# Mutating a minibinder against a Bacillales uracil-DNA glycosylase family protein

The starting design was a 66-residue minibinder modelled against a uracil-DNA glycosylase family protein from Bacillales, possibly a single domain of it.

Target: MVHLEQQILQKKPHLILCLGNVAVQSFFQNSEVDVKTLRGAWHNVHGYQTAVAYHPLAVRRRPNLWSLFLSDWAFVAERYQNLNF

Starting binder: SRPELLVVPGPSPFPGLDARHLQRMVDVIKNAPVRDVAARIRRVLSEYPRELSEEERRARAAGLSQ

In silico complex, binder last:
């Protein structure tokens, strides 16, 4: 929590991407959410546009998650590149 | 004027999934055509850990310890 808040204050990000349930639950301050339910959408979390995706380690260990994971990164890229234009 | 993207990995990241891998994935988001992003992200993750030898990691330790 403290480390993440310091990073946000220093970088002032336009977009945030949380990877894995631990990061998601910590950043959203809600132990009942997870990547499965939150992926595929942008959320306003503490004033920041936030997306979620599975942790890359989880994806490597669970091949059925590859298509979901890759789609989520493309989803983030679409928003990111539209912010430049 | 490029927007900032902050990627937040969990506190127990995949061993060897370090700042270099994450930076390469971020660079794909910033620079690749959206239609290419999925394939390029898959390539970055498929190269780990077989892409880097110990020699390569030490010789090119500009950030990532792949």
């Amino acid at each position: 929590m403290v480390h993440l808040e310091q990073q946000i204050l220093q970088k002032k990000p336009h977009l945030i991407l949380c990877l894995g349930n631990v990061a998601v639950q910590s950043f959203f301050q809600n132990s009942e959410v997870d990547v499965k339910t939150l992926r595929g959408a942008w959320h306003n979390v503490h004033g920041y546009q936030t997306a979620v995706a599975y942790h890359p380690l989880a994806v490597r260990r669970r091949p059925n998650l590859w298509s979901l994971f890759l789609s989520d990164w493309a989803f983030v890229a679409e928003r990111y590149q539209n912010l430049n234009f | 004027s490029r927007p900032e993207l902050l990627v937040v990995p969990g506190p127990s990241p995949f061993p060897g999934l370090d700042a270099r891998h994450l930076q390469r994935m971020v660079d794909v988001i910033k620079n690749a055509p959206v239609r290419d992003v999925a394939a390029r992200i898959r390539r970055v993750l498929s190269e780990y850990p077989r892409e880097l030898s110990e020699e390569e990691r030490r010789a090119r330790a500009a950030g990532l310890s792949q």

The binder's N-terminal strand paired with the target's strand at Leu15 to Leu19. Its first helix lay against target Phe69, Trp73 and Tyr80, while its second ran from target Glu78 past Trp66 toward Arg60.

All structures and binding effects here were computed, not measured. Each round mutated the template, meaning the best design so far, and was compared with it.

## Round 1: L6W and V34A

Predicted affinity fell with L6W and V34A, and both were discarded. Binder Trp6 kept the strand pairing and reached further, to target Gln7 and Ile8. Binder Ala34 still touched target Glu78 and added a backbone hydrogen bond to Gln81. These contacts do not explain the decline.

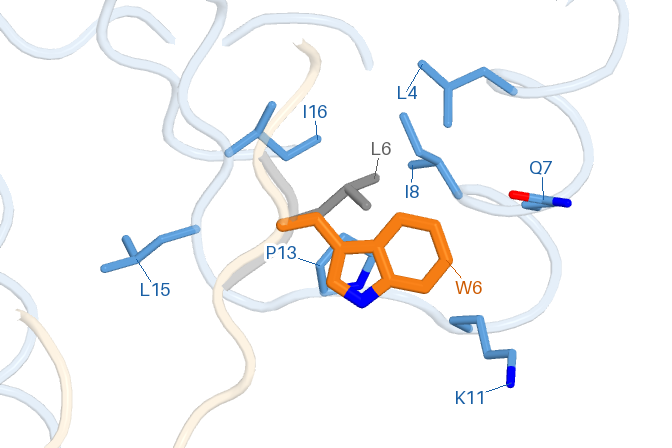
L6W near target Gln7, Ile8, Lys11 and Pro13, with the old side chain gray, the new one orange and target residues blue. These views use one predicted model apiece and draw its polar contacts as dashes; the text follows the consensus of the predictions, so the two can differ.

## Round 2: F14L

F14L left predicted affinity unchanged and was not kept. In the binder's loop, Phe14 had rested on target Leu57, whereas the smaller leucine found no steady partner. That contact probably contributed little.

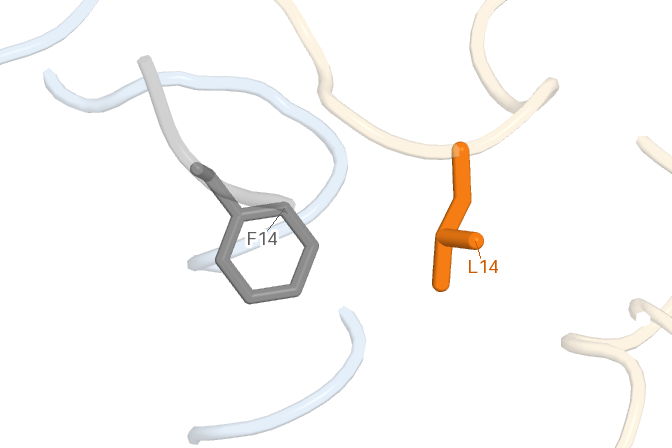
F14L, with the old binder laid onto the new pose and no target residue close enough to draw.

## Round 3: F14Y and Y48F

Combining F14Y with Y48F made no real difference to predicted affinity, so the template stayed. Binder Tyr14 touched target Arg61 as well as Leu57. In the second helix, position 48 exchanged a backbone hydrogen bond to target Arg60 for packing against Leu57 and Arg60.

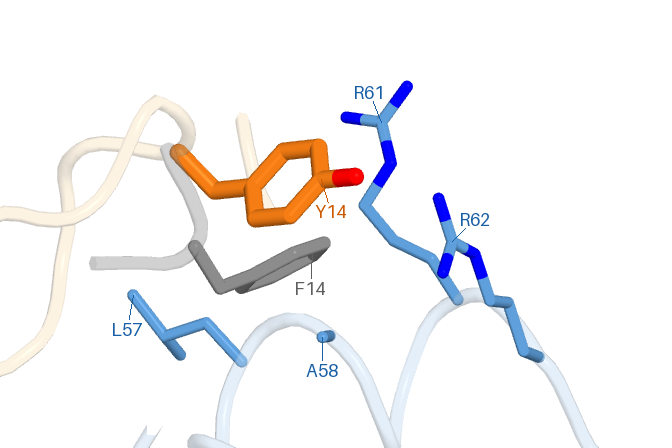
F14Y near target Leu57 and Arg61, with the old binder laid onto the new pose.

## Round 4: L5I and V7G

Predicted affinity held steady under L5I and V7G, and neither was retained. On the binder's strand, Ile5 kept target Leu15 and Tyr80 but lost Ile16 and Val76. Binder Gly7 gave up valine's contact with target Leu19 and only grazed Leu17. Small packing gains elsewhere may have compensated.

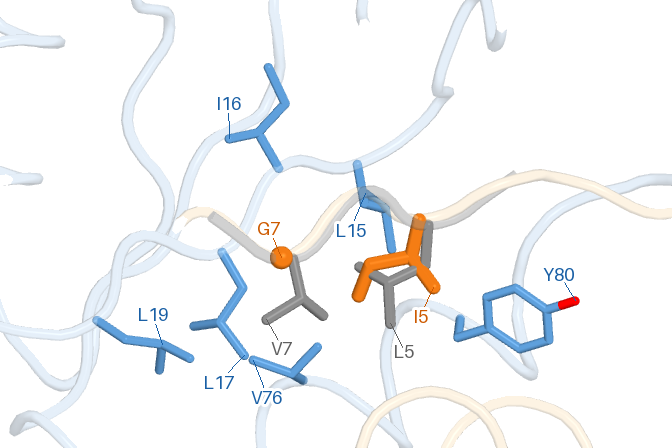
L5I and V7G beside target Leu15, Leu17, Leu19 and Tyr80.

## Round 5: L6R and I29V

With L6R and I29V, predicted affinity rose, and this design became the template. Binder Arg6 preserved the backbone bonds to target Leu15 and Leu17 while its packing moved from Lys11 and Pro13 to Ile16. In the first helix, the shorter Val29 lost target Val76 but still met Trp73, Ala77 and Tyr80.

Nearby, binder Glu4 gained a salt bridge to target Lys12. A better-seated strand could account for the improvement, though neither mutation can be credited separately.

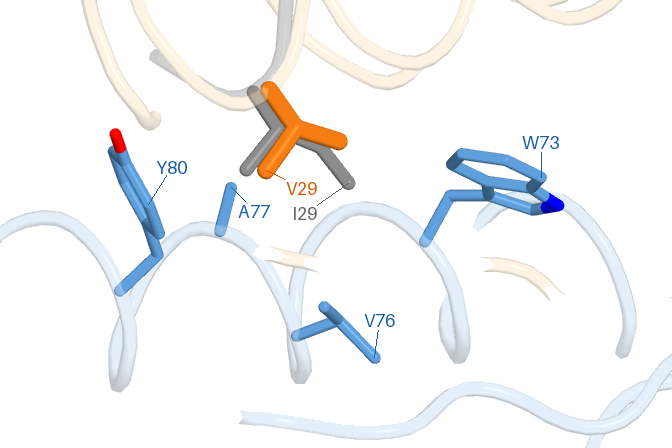
I29V among target Trp73, Val76, Ala77 and Tyr80.

## Round 6: A38R and R42G

A38R and R42G raised predicted affinity, and both were carried forward. In the second helix, binder Ala38 had simply touched target Leu70; arginine kept that contact and hydrogen-bonded to Ser67 and Ser71. Binder Gly42 largely gave up the old arginine's packing on target Trp66 and Leu70.

Binder Ile41 and Leu45 also gained packing, while the Glu4 salt bridge disappeared. Removing the bulky side chain at 42 may have let the helix settle, but the mutations' effects were not separated.

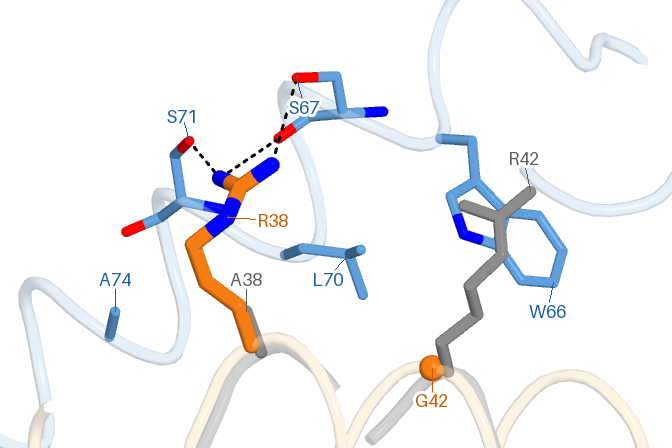
A38R and R42G facing target Trp66, Ser67, Leu70 and Ser71.

## Round 7: P49F

P49F alone brought a rise in predicted affinity and joined the template. Binder Pro49 had scarcely reached target Arg60. Phenylalanine packed against target Pro56, Val59, Arg60 and Trp66, taking over some contacts from binder Leu45.

The ring probably filled an underused, largely nonpolar patch. Replacing proline also restored a backbone NH, which may have steadied the second helix.

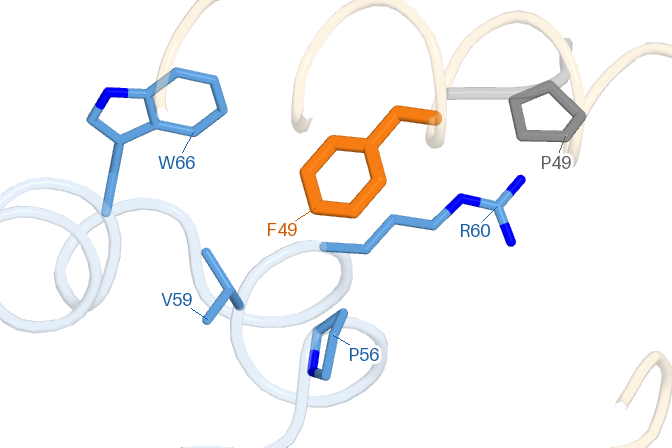
P49F against target Pro56, Val59, Arg60 and Trp66, with the old binder laid onto the new pose.

## Round 8: V26T and R38A

Predicted affinity stayed level with V26T and R38A, which were set aside. Binder Thr26 retained little of valine's contact with target Trp73. Binder Ala38 lost the hydrogen bonds to target Ser67 and Ser71 and only brushed Leu70. Those bonds thus looked dispensable in this template, a caution against crediting Arg38 for round 6.

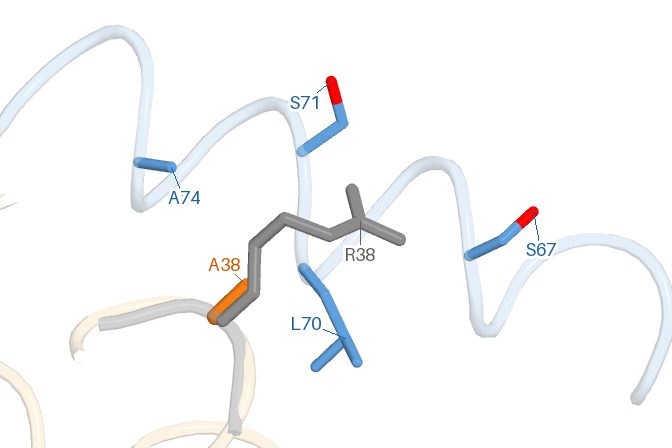
R38A opposite target Ser67, Leu70 and Ser71.

## Round 9: A32Y and V34H

A32Y with V34H did not move predicted affinity, and the template stood. Binder loop residue 32 bonded to target Gln81 through its backbone, so tyrosine added nothing there. Binder His34 kept target Glu78, picked up Ala77, and replaced packing on Gln81 with a backbone hydrogen bond.

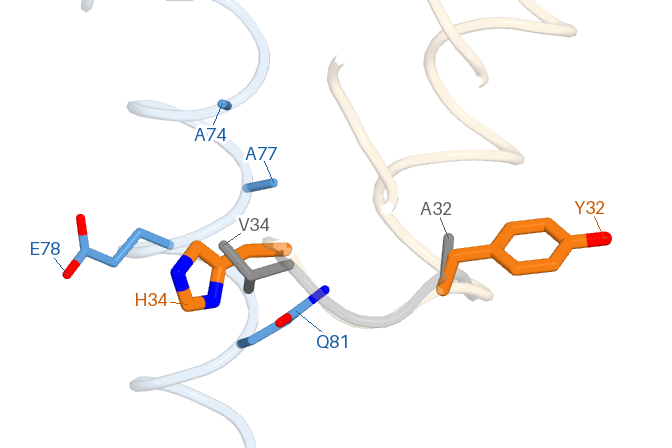
V34H and A32Y near target Ala77, Glu78 and Gln81.

## Round 10: G10M and S46G

G10M and S46G lowered predicted affinity and were dropped. Binder Gly10, just past the strand, had made backbone bonds to target Leu19 and His55. Methionine lost these and instead packed on target Val22 and His55, while binder Pro11 lost its contact with Val22. Binder position 46 hardly touched target Trp66 in either form.

Glycine's flexibility may have been needed to complete the strand pairing, although glycine at 46 could also have weakened the helix.

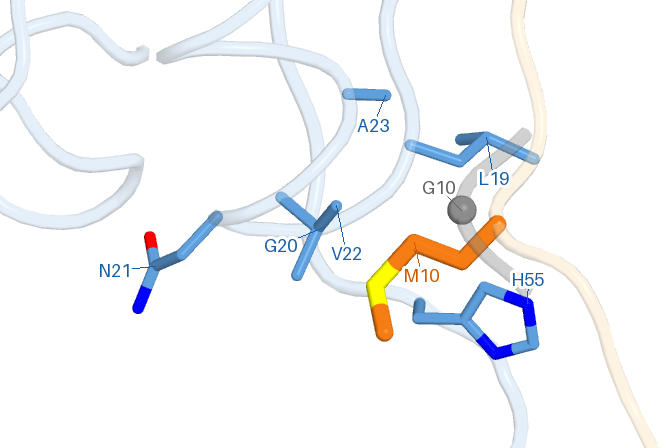
G10M near target Leu19, Val22 and His55.

## Round 11: M25A

Predicted affinity was about the same after M25A, which was not adopted. In the first helix, binder Met25 had touched target Phe69 and Trp73; alanine reached only Trp73. The long side chain seemed unnecessary, perhaps because the second helix also covered Phe69.

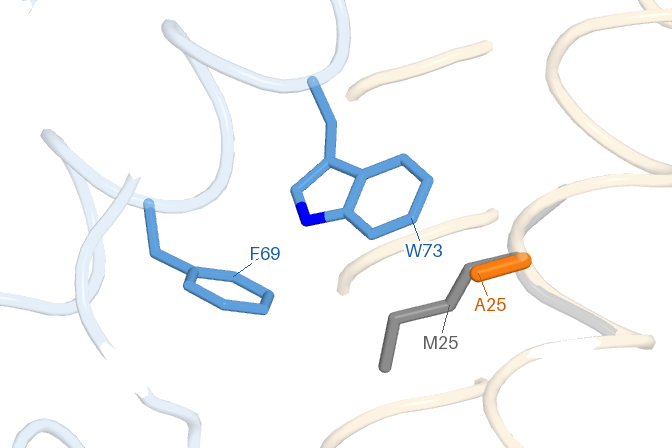
M25A beside target Phe69 and Trp73.

## Round 12: M25F and F49H

M25F and F49H together left predicted affinity flat, so neither was kept. Binder Phe25 added target Pro56 to methionine's partners. Binder His49 still packed on target Val59, Arg60 and Trp66 and now hydrogen-bonded to the Pro56 backbone. A smaller, more polar ring could apparently serve here, at least alongside Phe25.

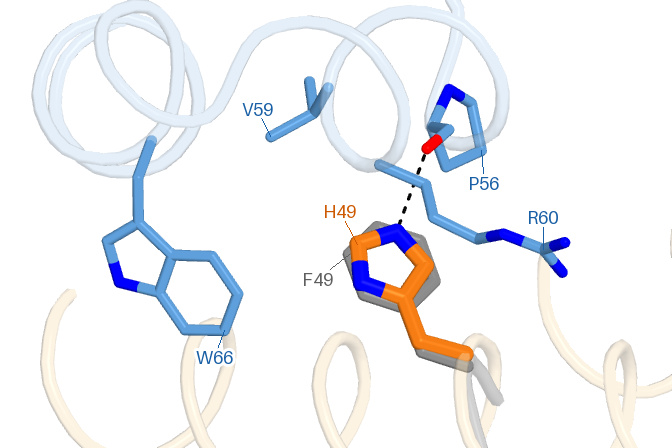
F49H among target Pro56, Val59, Arg60 and Trp66.

## Round 13: L5I

On its own, L5I produced no clear change in predicted affinity, and leucine remained. Binder Ile5 held onto target Tyr80 but lost Leu15 and Val76. As in round 4, this strand position seemed to tolerate a differently branched hydrophobic side chain.

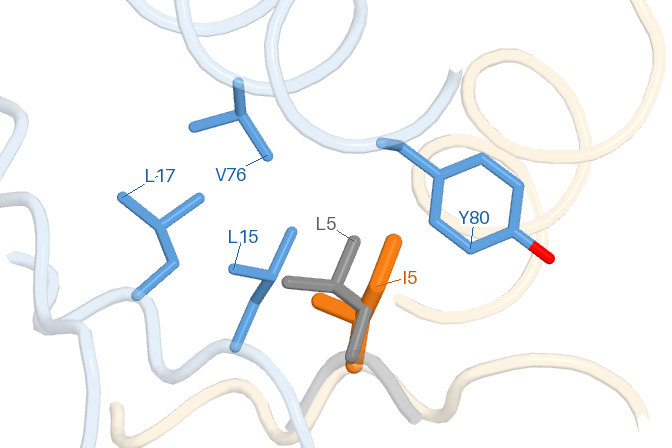
L5I near target Leu15, Val76 and Tyr80.

## Round 14: E4P and L5A

Predicted affinity dropped with E4P and L5A, and the pair was rejected. Binder Glu4 had paired with the backbone of target Leu15, and binder Leu5 had packed on Leu15, Val76 and Tyr80. Their replacements only skimmed target Glu5, and binder Pro3 lost its packing on target Tyr80.

Proline cannot donate a backbone hydrogen bond, and alanine offers little hydrophobic surface. Either could have loosened this end of the strand.

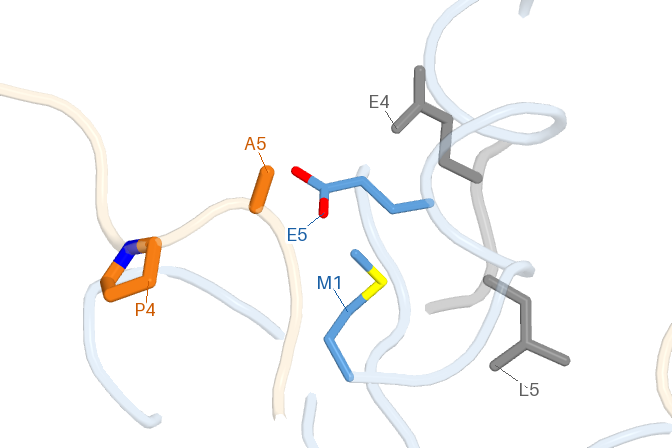
E4P and L5A near target Met1 and Glu5, with the old binder laid onto the new pose.

## Round 15: L22E and K30R

L22E and K30R had no evident effect on predicted affinity and were left out. In the first helix, binder residue 22 still touched target Leu19, and binder residue 30 still touched target Tyr80. The aliphatic stems of glutamate and arginine probably supplied similar packing.

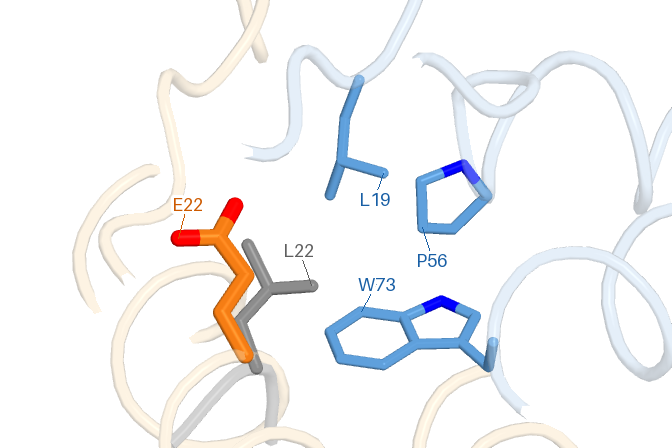
L22E near target Leu19, Pro56 and Trp73.

## Round 16: R6E and L52V

Predicted affinity neither rose nor fell with R6E and L52V, leaving the template in place. Binder Glu6 kept the strand pairing, traded target Ile16 for Lys11 and Pro13, and formed a salt bridge with Lys11. Binder Val52 met target Leu57 and Arg60 as leucine had. Position 6 apparently accepted either charge.

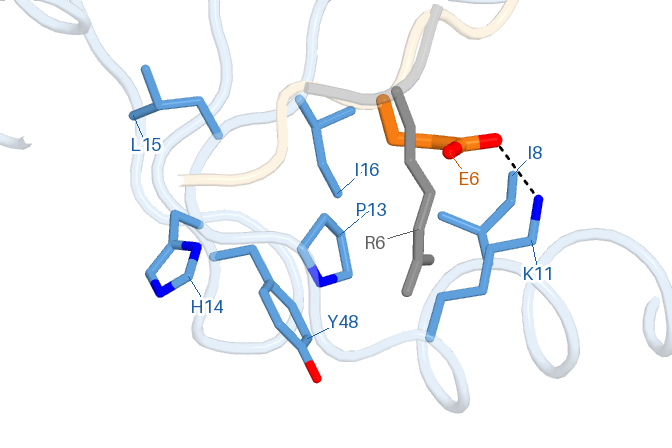
R6E near target Lys11, Pro13, Leu15 and Ile16.

## Round 17: A32K and F49Y

A32K and F49Y gave essentially the same predicted affinity and were not taken up. Binder Lys32 merely preserved the backbone bond to target Gln81. Binder Tyr49 lost target Val59 but still packed on Pro56, Arg60 and Trp66, adding hydrogen bonds to the backbones of Pro56 and Arg60. Ring packing seemed to matter more than added polarity.

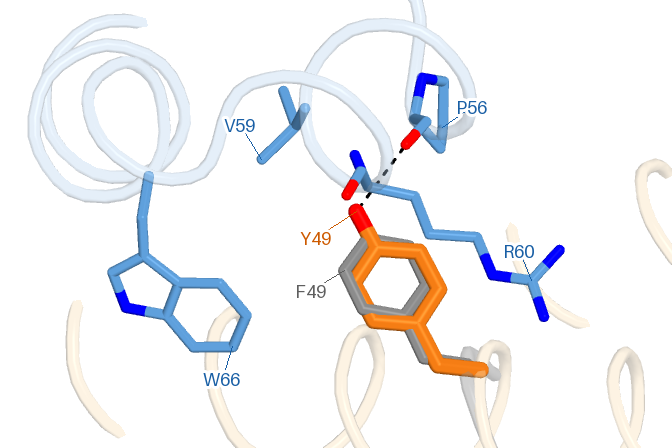
F49Y beside target Pro56, Val59, Arg60 and Trp66.

## What this target wants from a binder

The best design came from round 7 and carried L6R, I29V, A38R, R42G and P49F. Its predicted affinity had risen far above the starting design's, and its interface was modelled with confidence.

Final binder: SRPELRVVPGPSPFPGLDARHLQRMVDVVKNAPVRDVRARIGRVLSEYFRELSEEERRARAAGLSQ

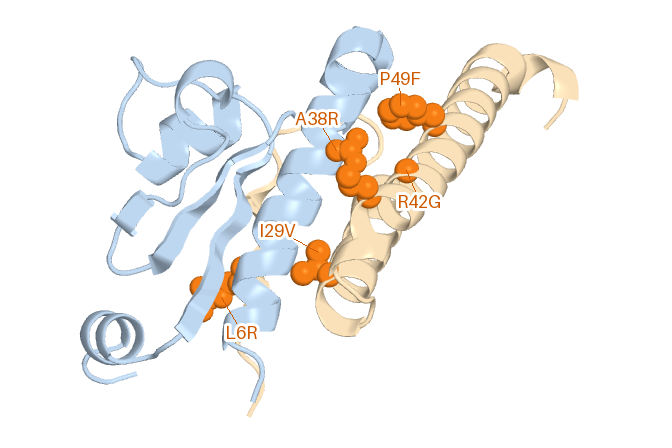
The final complex, with the target pale blue, the binder pale orange and side chains that differ from the start as orange spheres.

The predictions favor a binder strand whose residues 4, 6, 8 and 10 pair with the backbone of target Leu15 to Leu19, with leucine or isoleucine at 5 facing target Tyr80 and glycine at 10. They also favor hydrophobic helix faces: binder Val29, Val37, Ile41 and Leu45 covered the target helix from Trp66 to Tyr80.

The clearest preference was for an aromatic ring at binder position 49, against target Pro56, Arg60 and Trp66. Arg6 with Val29, and Arg38 with Gly42, were favored as pairs, though neither arginine appeared essential. Binder positions 14, 25 and 32 were permissive, and extra polar bonds did not reliably help.

The models argue against proline at binder position 49 and against the combinations Pro4 with Ala5, Met10 with Gly46, and Trp6 with Ala34. Above all, they suggest avoiding mutations that break the strand's backbone pairing.